Mutations at the interface of a nanobody with a Dyella DUF4189 protein

The nanobody covers a surface made mostly of strands on its target, a DUF4189 domain-containing protein from unclassified Dyella, with helix and loop residues completing the site. Exposed backbone groups lie here among aliphatic, aromatic and polar side chains. All structures and binding effects described below come from computation, not from experiment.

Target sequence: MRYLSRWGSIATSNTTQKMGVSFGELSQSIAQRNAMERCASPDCRIDFTYRDQCVAVAWGATYSSMSSAMTVDEASAISMKRCRKKTSDCQIVYTECSPAEQVP

Starting nanobody sequence: QVQLVESGGGLVQAGGSLRLSCAASGYTDGINAMGWYRQAPGKERELVAGIELRYGVTYYADSVKGRFTISRDNAKNTVYLQMNSLKPEDTAVYYCAARDVYYRGKQYWGQGTQVTVSS

Computed backbone of the complex, before any changes:
């Protein structure tokens, strides 16, 4: 029984405040490239890359946190805890999973 | 742009229940989180409940945990706030808010609906 890794990534721009995301990609480089393309700004940068896990992004008044874990609930709890330590009005605004794919 | 329309506010006795609704319309394809804020006279606006629309992850302020439940109907682009065991301290204008996941700084607001809880 074999598993192939699946990747996700998040890119952000400070000038436009856009966030580009990718998930389920076959490699780290594909995930990062697709996130950067979807962020679509010259100052975009990769903020987070993960594989075989779920991601959660928490956004508060003055701070954002991103964390991954095996489940959305775990990732969300971590991101919220980190956000609430730094700022007010924290809310989960994005979750996604990129589980490994089982192949024969 | 996104329009948010709240409904369901009103006057209720302590211990009673109300259900708020917020329907989103317009250019909604980037909206991935919605929630409810409240503001009492002389106080700052506070987030009371939120929901991430993709996987349904919820948040509740400590003051409302166990009493309020946020839920969604994605087919109608609507979120609900079920408010049970209401207290006079819950009296406030309740605002629906929505966040565009692709533009972190952009948040949309409804006009607000008054909830008044009498003792």
């Amino acid at each position: 029984m074999r598993y192939l890794s699946r990747w996700g990534s998040i890119a952000t721009s400070n000038t436009t405040q856009k966030m580009g995301v990718s998930f389920g990609e076959l490699s780290q480089s594909i995930a990062q490239r697709n996130a950067m393309e979807r962020c679509a700004s010259p100052d975009c940068r990769i903020d987070f890359t993960y594989r075989d896990q779920c991601v959660a992004v928490a956004w508060g008044a003055t701070y954002s946190s991103m964390s991954s874990a095996m489940t959305v609930d775990e990732a969300s709890a971590i991101s919220m805890k980190r956000c609430r330590k730094k700022t007010s009005d924290c809310q989960i605004v994005y979750t996604e999973c990129s589980p490994a794919e089982q192949v024969p | 742009q996104v329009q948010l329309v709240e409904s369901g506010g009103g006057l209720v006795q302590a211990g009673g229940s109300l259900r708020l609704s917020c329907a989103a319309s317009g250019y909604t394809d980037g909206i991935n989180a919605m929630g409810w804020y409240r503001q009492a006279p002389g106080k700052e606006r506070e987030l009371v409940a939120g929901i991430e629309l993709r996987y349904g992850v919820t948040y509740y302020a400590d003051s409302v945990k166990g009493r309020f439940t946020i839920s969604r109907d994605n087919a109608k682009n609507t979120v609900y706030l079920q408010m049970n065991s209401l207290k006079p301290e819950d009296t406030a204008v309740y605002y629906c808010a929505a966040r565009d996941v692709y533009y972190r700084g952009k948040q949309y607001w409804g006009q607000g609906t008054q909830v008044t809880v009498s003792s």

Numbering is sequential along each chain, with no antibody scheme. At the start, the binder's CDR1 meets target Q91 and V93, and CDR2 follows the same strand from I92 to E96 while reaching the helix residues V72 and M80. CDR3 makes backbone hydrogen bonds with target Q17 and M19 and rests against K18, W59 and Y94. All mutations are in the binder, and each mutant is built on and compared with the running best, initially the starting design.

With V57D in CDR2, computed binding goes down sharply. The valine only grazes target V72, S76, I92 and T95, and the aspartate mutant cannot be placed reliably on the target. A carboxylate is probably costly to strip of water in such largely nonpolar surroundings. V57 stays.

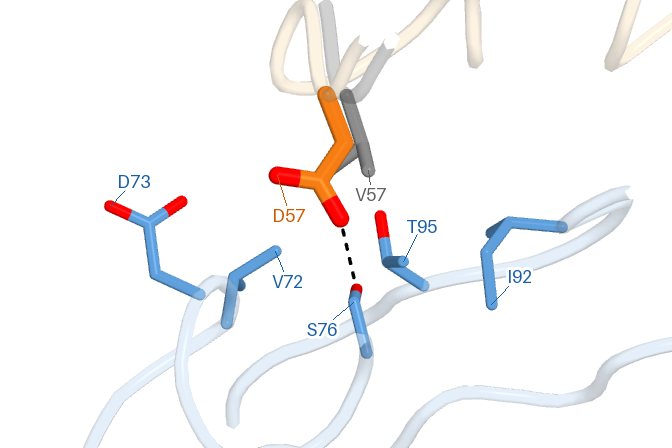
V57D beside target V72, D73, S76, I92 and T95, with the old side chain in gray, the new one in orange and target residues in blue. In every panel, a dashed line is a polar contact in that particular model; the text counts only contacts that most of the models share.

With Y55H, also in CDR2, computed binding goes up sharply. The tyrosine lies against target V72, T95, E96 and C97 and hydrogen-bonds to E96. Histidine still packs with V72 and T95 but directs its hydrogen bond to T95. Binder R54 also gains contact with target Y94 and a bond to the T95 backbone, and the backbone of binder Y60 bonds to target R84. The smaller polar ring may let CDR2 settle more closely along the strand. This mutant becomes the running best.

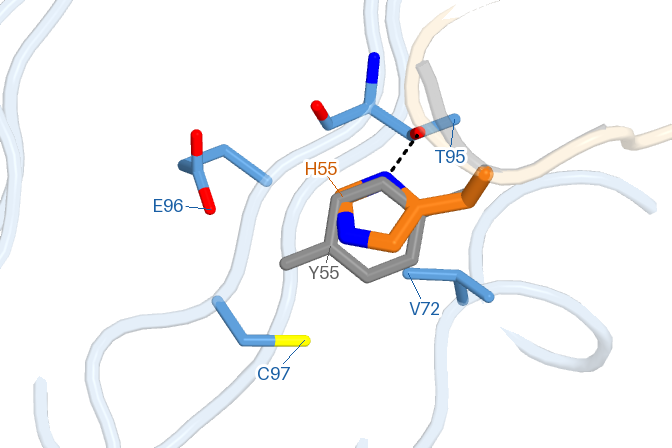
Y55H with target V72, T95, E96 and C97.

V101I+R104D, in CDR3, raises computed binding. Where the valine touches target V93, isoleucine reaches M19, W59, V93 and Y94 and pairs its backbone with that of M19. The aspartate gives up arginine's bonds to target Q17, G60 and S64 and its contact with W59, and only brushes T16 and K18. Elsewhere, binder Y102 gains target V21, while binder R54 loses its new contacts. Broader nonpolar packing or removal of a positive charge near target K18 could be responsible, but this mutant does not separate them. Both mutations are carried forward.

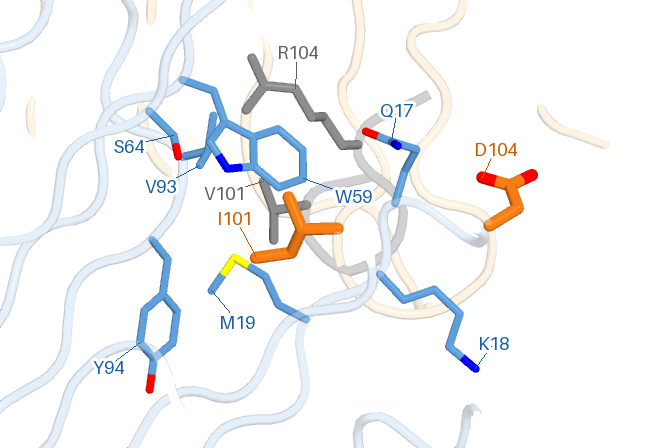
V101I+R104D among target Q17, K18, M19, W59, S64, V93 and Y94.

R99Y+D104Q leaves computed binding about the same. Tyrosine keeps the arginine's contact with target W59 and adds Q91 and V93, while glutamine, unlike the loosely placed aspartate, engages Q17, W59 and S64. However, the backbone bond with target M19 shifts from binder I101 to Y102, and these residues lose their packing against M19 and V21, respectively. Gains and losses along CDR3 appear to cancel, and the pair is not kept.

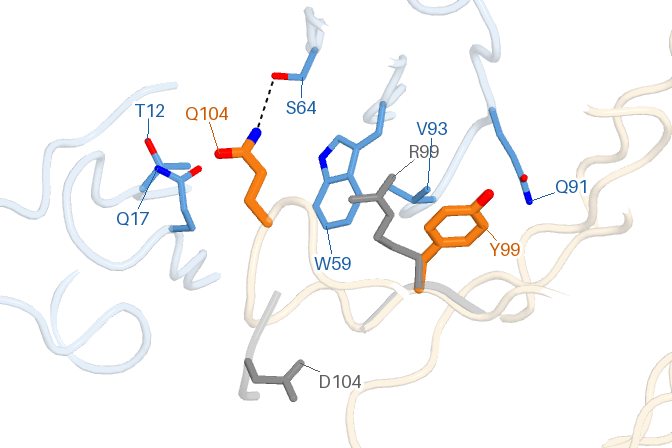
R99Y+D104Q near target Q17, W59, S64, Q91 and V93, with the old binder superposed on the new pose.

Computed binding falls steeply with I101K. The lysine barely reaches target M19, losing the isoleucine's backbone bond and its fit against M19, W59, V93 and Y94. The adjacent binder Y102 also comes away from target V21 and Y94. This hydrophobic patch seems to offer a charged side chain little in return for burial, and I101 is retained.

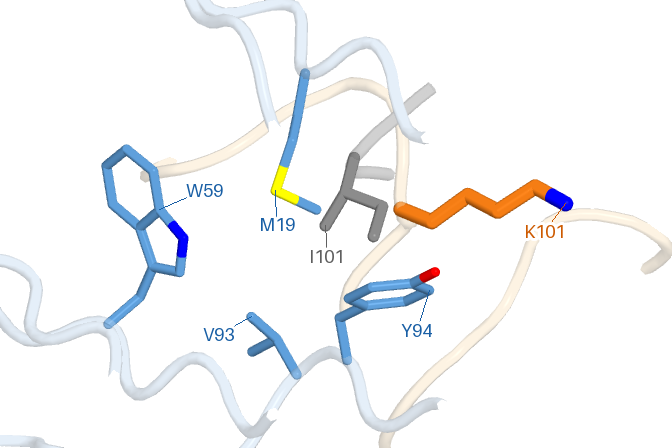
I101K with target M19, W59, V93 and Y94.

G50R+D100L sends computed binding far down. In the running best, G50 of CDR2 lies at the edge of target Q91 and D100 of CDR3 at the edge of W59, whereas the mutant has no dependable bound arrangement. Crowding by the arginine or a change in CDR3 shape is plausible, though the contacts cannot say which. Neither mutation is kept.

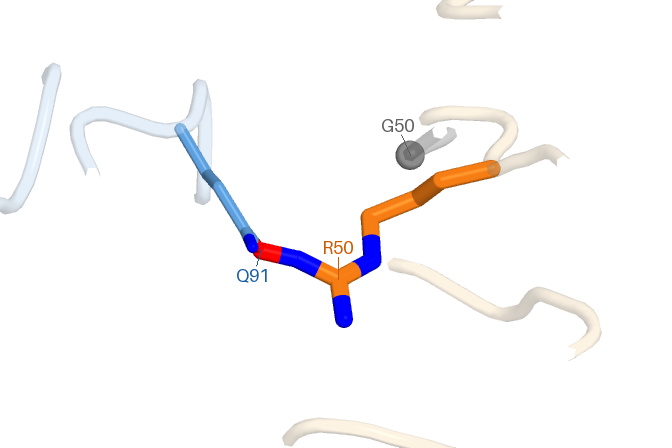
G50R beside target Q91.

For G105Y in CDR3, computed binding goes down. Glycine sits lightly beside target T16, Q17 and K18, while tyrosine packs against K18 and M19 and hydrogen-bonds to the M19 backbone. Binder I101 loses its own backbone bond with M19, and binder Y102 loses target V21. The new ring apparently displaces interactions worth more than those it makes, so G105 stays.

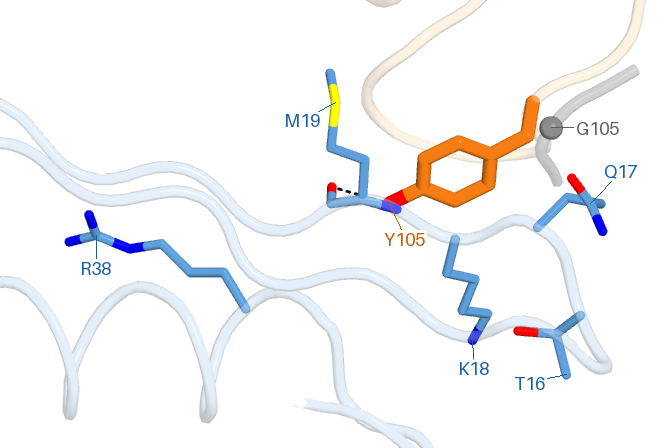
G105Y with target T16, Q17, K18, M19 and R38.

E52L in CDR2 produces a large drop in computed binding. The glutamate runs along target I92, V93, Y94 and T95 and hydrogen-bonds to both the backbone and side chain of T95. The leucine side chain can make neither bond, and no convincing complex is predicted. This suggests that the polar tip of E52 anchors the loop, and the glutamate is retained.

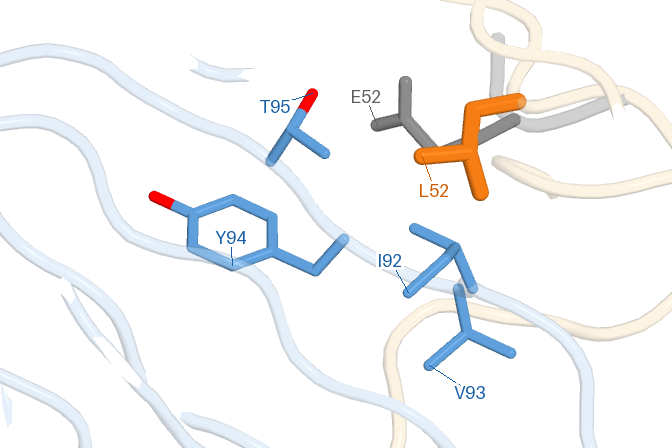
E52L against target I92, V93, Y94 and T95, with the mutant superposed on the earlier design's pose.

Under M34S+Y103D, computed binding goes down by a wide margin. Serine in CDR1 keeps the methionine's backbone bond to target Q91, and aspartate in CDR3 skims K18 much as tyrosine does. The contacts do not explain the loss, although residue 34 commonly faces a nanobody's core, where a small polar replacement could weaken loop support. The pair is set aside.

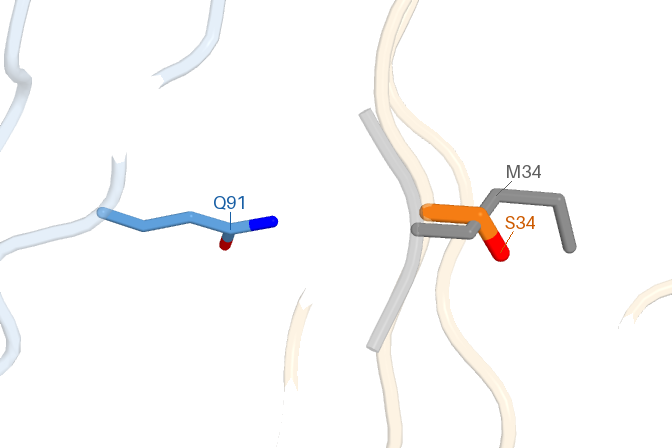
M34S beside target Q91.

G35E+I51T lowers computed binding greatly. G35 in CDR1 and I51 in CDR2 have only marginal contact with target Q91, yet the mutant's position on the target becomes uncertain. A charge in a tight space or poorer packing within the nanobody might account for this. The running best is unchanged.

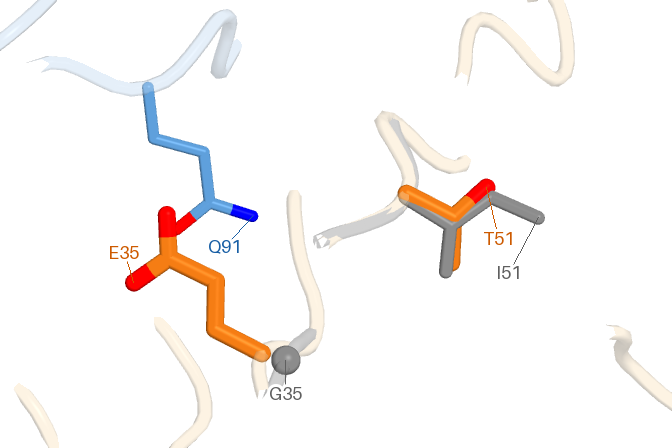
G35E+I51T near target Q91, with the mutant superposed on the earlier design's pose.

With the CDR3 pair D100R+Y103R, computed binding drops heavily. R100 has no lasting partner in place of the aspartate's slight contact with target W59, and R103 stays at the fringe of K18. These small differences explain little, though added positive charge near that lysine may be unfavorable. Both mutations are discarded.

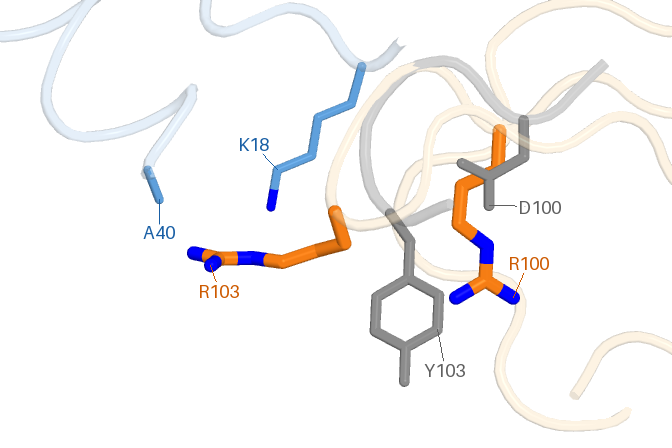
D100R+Y103R with target K18 and A40.

With Y59N+Y102F, computed binding goes up. Asparagine in CDR2 keeps the tyrosine's contact with target M80, adds Q91 and hydrogen-bonds to the I92 backbone. Phenylalanine in CDR3 lies against target V21 and Y94 as tyrosine does, so that packing needs no hydroxyl. In addition, binder L47 meets target Q91, binder R54 regains Y94, and the binder Y60 backbone bonds to R84. A short amide suits an exposed strand backbone, but neither mutation is tested alone. The pair enters the running best.

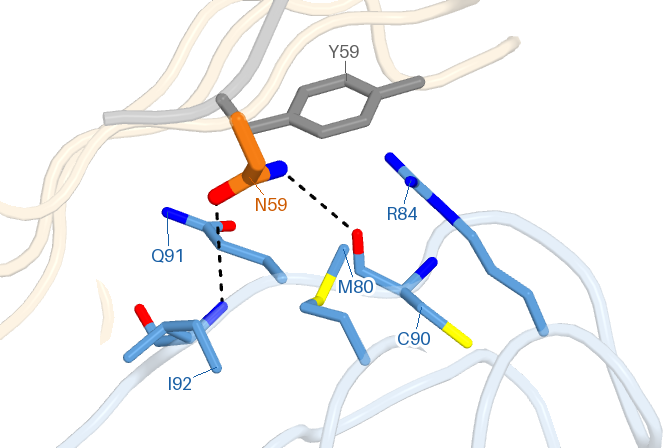
Y59N among target M80, R84, C90, Q91 and I92.

Computed binding holds about level with G35A+Y103N. Like the residues they replace, alanine only skirts target Q91 and asparagine only skirts K18, while binder L47 loses its contact with Q91. There seems to be room for a methyl group at position 35 and no need for a ring at 103. The pair is not adopted.

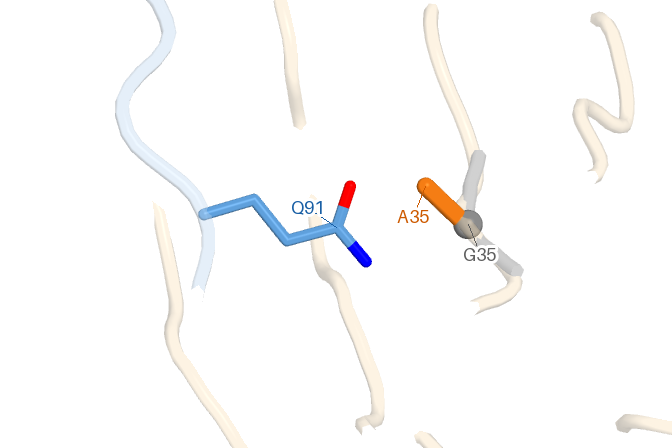
G35A beside target Q91.

H55F+R99P takes computed binding far down. Phenylalanine still touches target V72 and T95 but lacks the histidine's hydrogen bond to T95 and contact with E96. Proline keeps target W59 and adds V93. Binder E52 meanwhile loses target V93, Y94 and its bond to the T95 backbone. Either the missing polar group in CDR2 or proline's constraint on CDR3 could unsettle the interface, and H55 and R99 both stay.

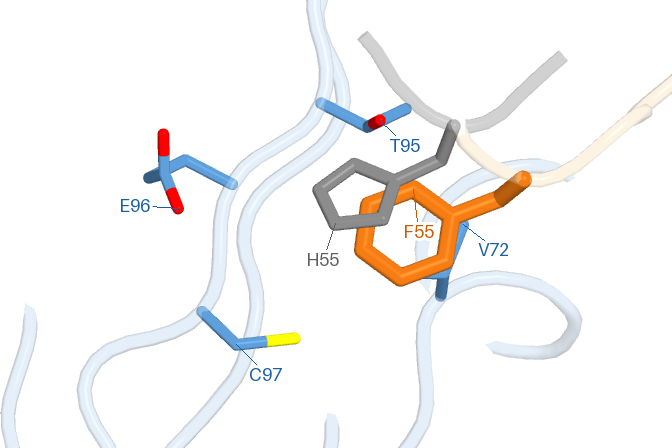
H55F with target V72, T95, E96 and C97.

On G50Y, computed binding goes down. The tyrosine presses against target Q91, which glycine scarcely reaches, and binder Y37 gains a hydrogen bond to Q91. Backbone bonds from binder M34 to target Q91 and from binder L47 to target D89 are lost. Bulk here may push the partners out of register, a reading that also fits the mutant containing G50R. G50 is retained.

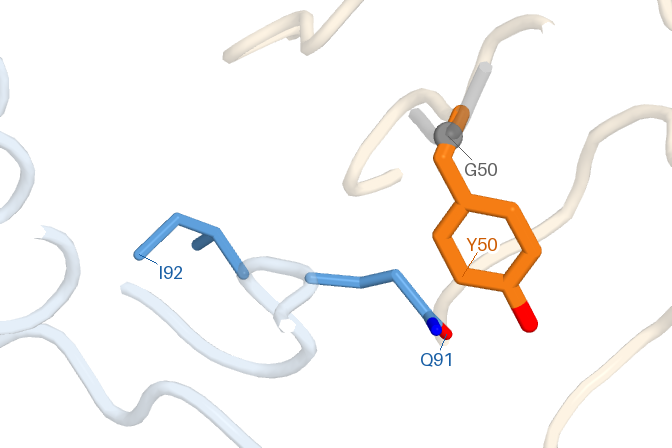
G50Y beside target Q91 and I92.

A33Y+E52N brings a steep fall in computed binding. Tyrosine in CDR1 adds target Q91 to the alanine's contact with V93. Asparagine keeps target I92 and a bond to the T95 side chain but loses V93, Y94 and the T95 backbone bond. Binder R54 and I101 also leave Y94. Asparagine may be too short to stand in for glutamate, though the bulky ring at 33 could contribute. The pair is dropped.

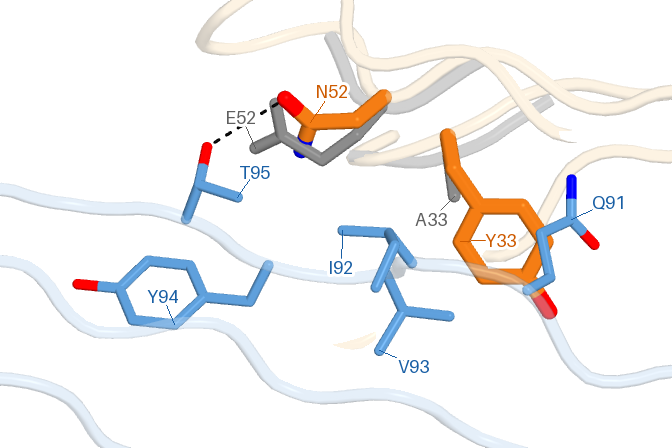
A33Y+E52N along target Q91, I92, V93, Y94 and T95.

Computed binding goes far down with E52R+G105R. The mutant yields no trustworthy pose to compare with the glutamate's bonds to target T95 or the glycine's light contact with T16, Q17 and K18. Exchanging a hydrogen-bond acceptor for a long cationic donor at 52 is a likely cause, and bulk at 105 may add to it. Neither is carried forward.

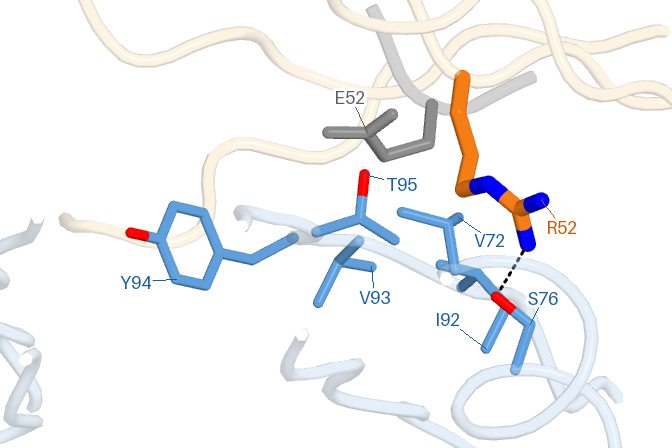
E52R with target V72, S76, I92, V93, Y94 and T95.

I101V makes little difference to computed binding. Valine keeps the backbone bond and packing with target M19 but loses Y94, while binder H55 gains a bond to the target T95 backbone. Either branched hydrophobic residue appears to serve. This hints that R104D mattered in the earlier gain from V101I+R104D, although the surrounding sequence has since changed. The running best keeps I101.

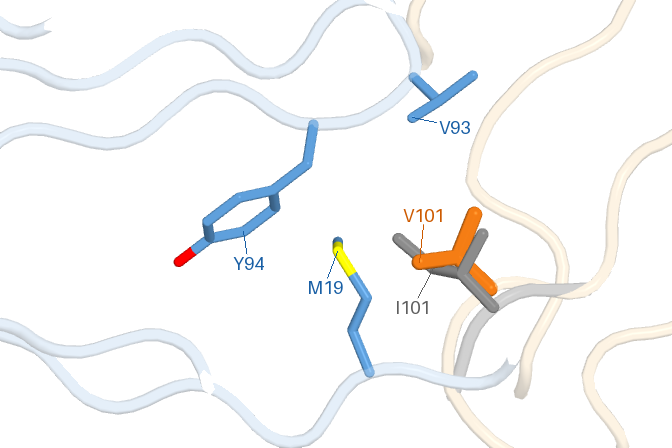
I101V with target M19, V93 and Y94.

F102K moves computed binding down. The phenyl ring covers target V21 and Y94, whereas lysine leaves both and only brushes K18 and M19. Lost nonpolar packing is the simplest explanation, perhaps compounded by repulsion from target K18. F102 stays.

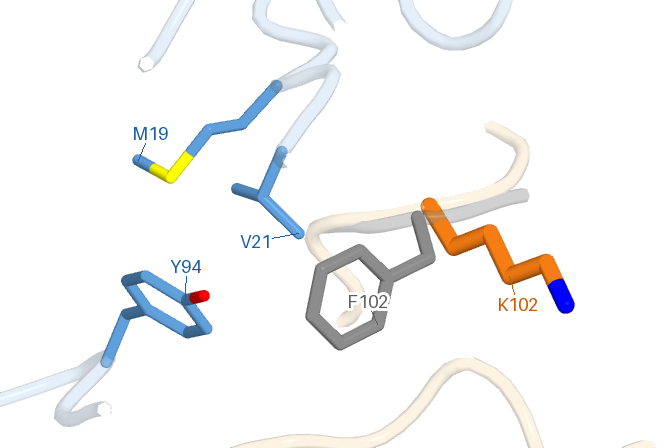
F102K with target M19, V21 and Y94.

The best design overall is Y55H+Y59N+V101I+Y102F+R104D, with computed binding far above that of the start and a confidently predicted interface.

Final nanobody sequence: QVQLVESGGGLVQAGGSLRLSCAASGYTDGINAMGWYRQAPGKERELVAGIELRHGVTNYADSVKGRFTISRDNAKNTVYLQMNSLKPEDTAVYYCAARDIFYDGKQYWGQGTQVTVSS

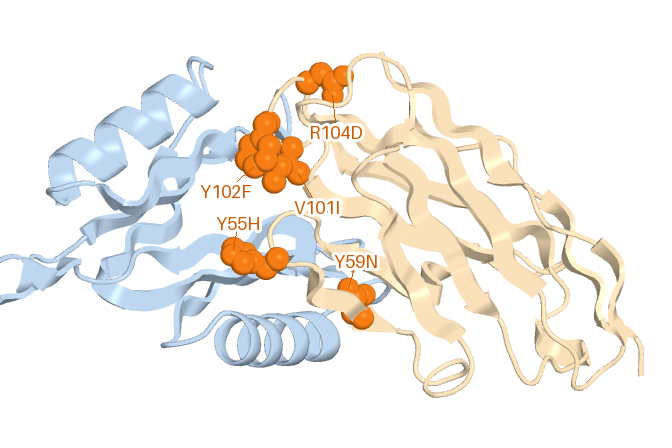
The whole final complex, with the target in pale blue, the binder in pale orange and side chains that differ from the start as orange spheres.

The predictions favor a binder that satisfies the polar groups along the target strand from Q91 to E96. On the binder, that means glutamate at 52 and histidine at 55, both bonding to target T95. Binder N59, introduced together with F102, bonds to the target I92 backbone. Binder N32 and the M34 backbone also hold this strand, and R54 forms a salt bridge with target E96, although positions 32 and 54 are never varied. In CDR3, the predictions favor isoleucine or valine at 101 against target M19 and an aromatic ring at 102 against V21 and Y94. Position 104 does not appear to need arginine, despite the contacts it makes.

The predictions disfavor replacing binder E52, placing aspartate at 57 or lysine at 101 or 102, and putting large side chains at G50 or G105, where new contacts can cost existing backbone hydrogen bonds. Evidence from paired mutations alone also counsels keeping positions 33 and 35 small, retaining M34, I51 and D100, and avoiding proline at 99 and charged residues at 103.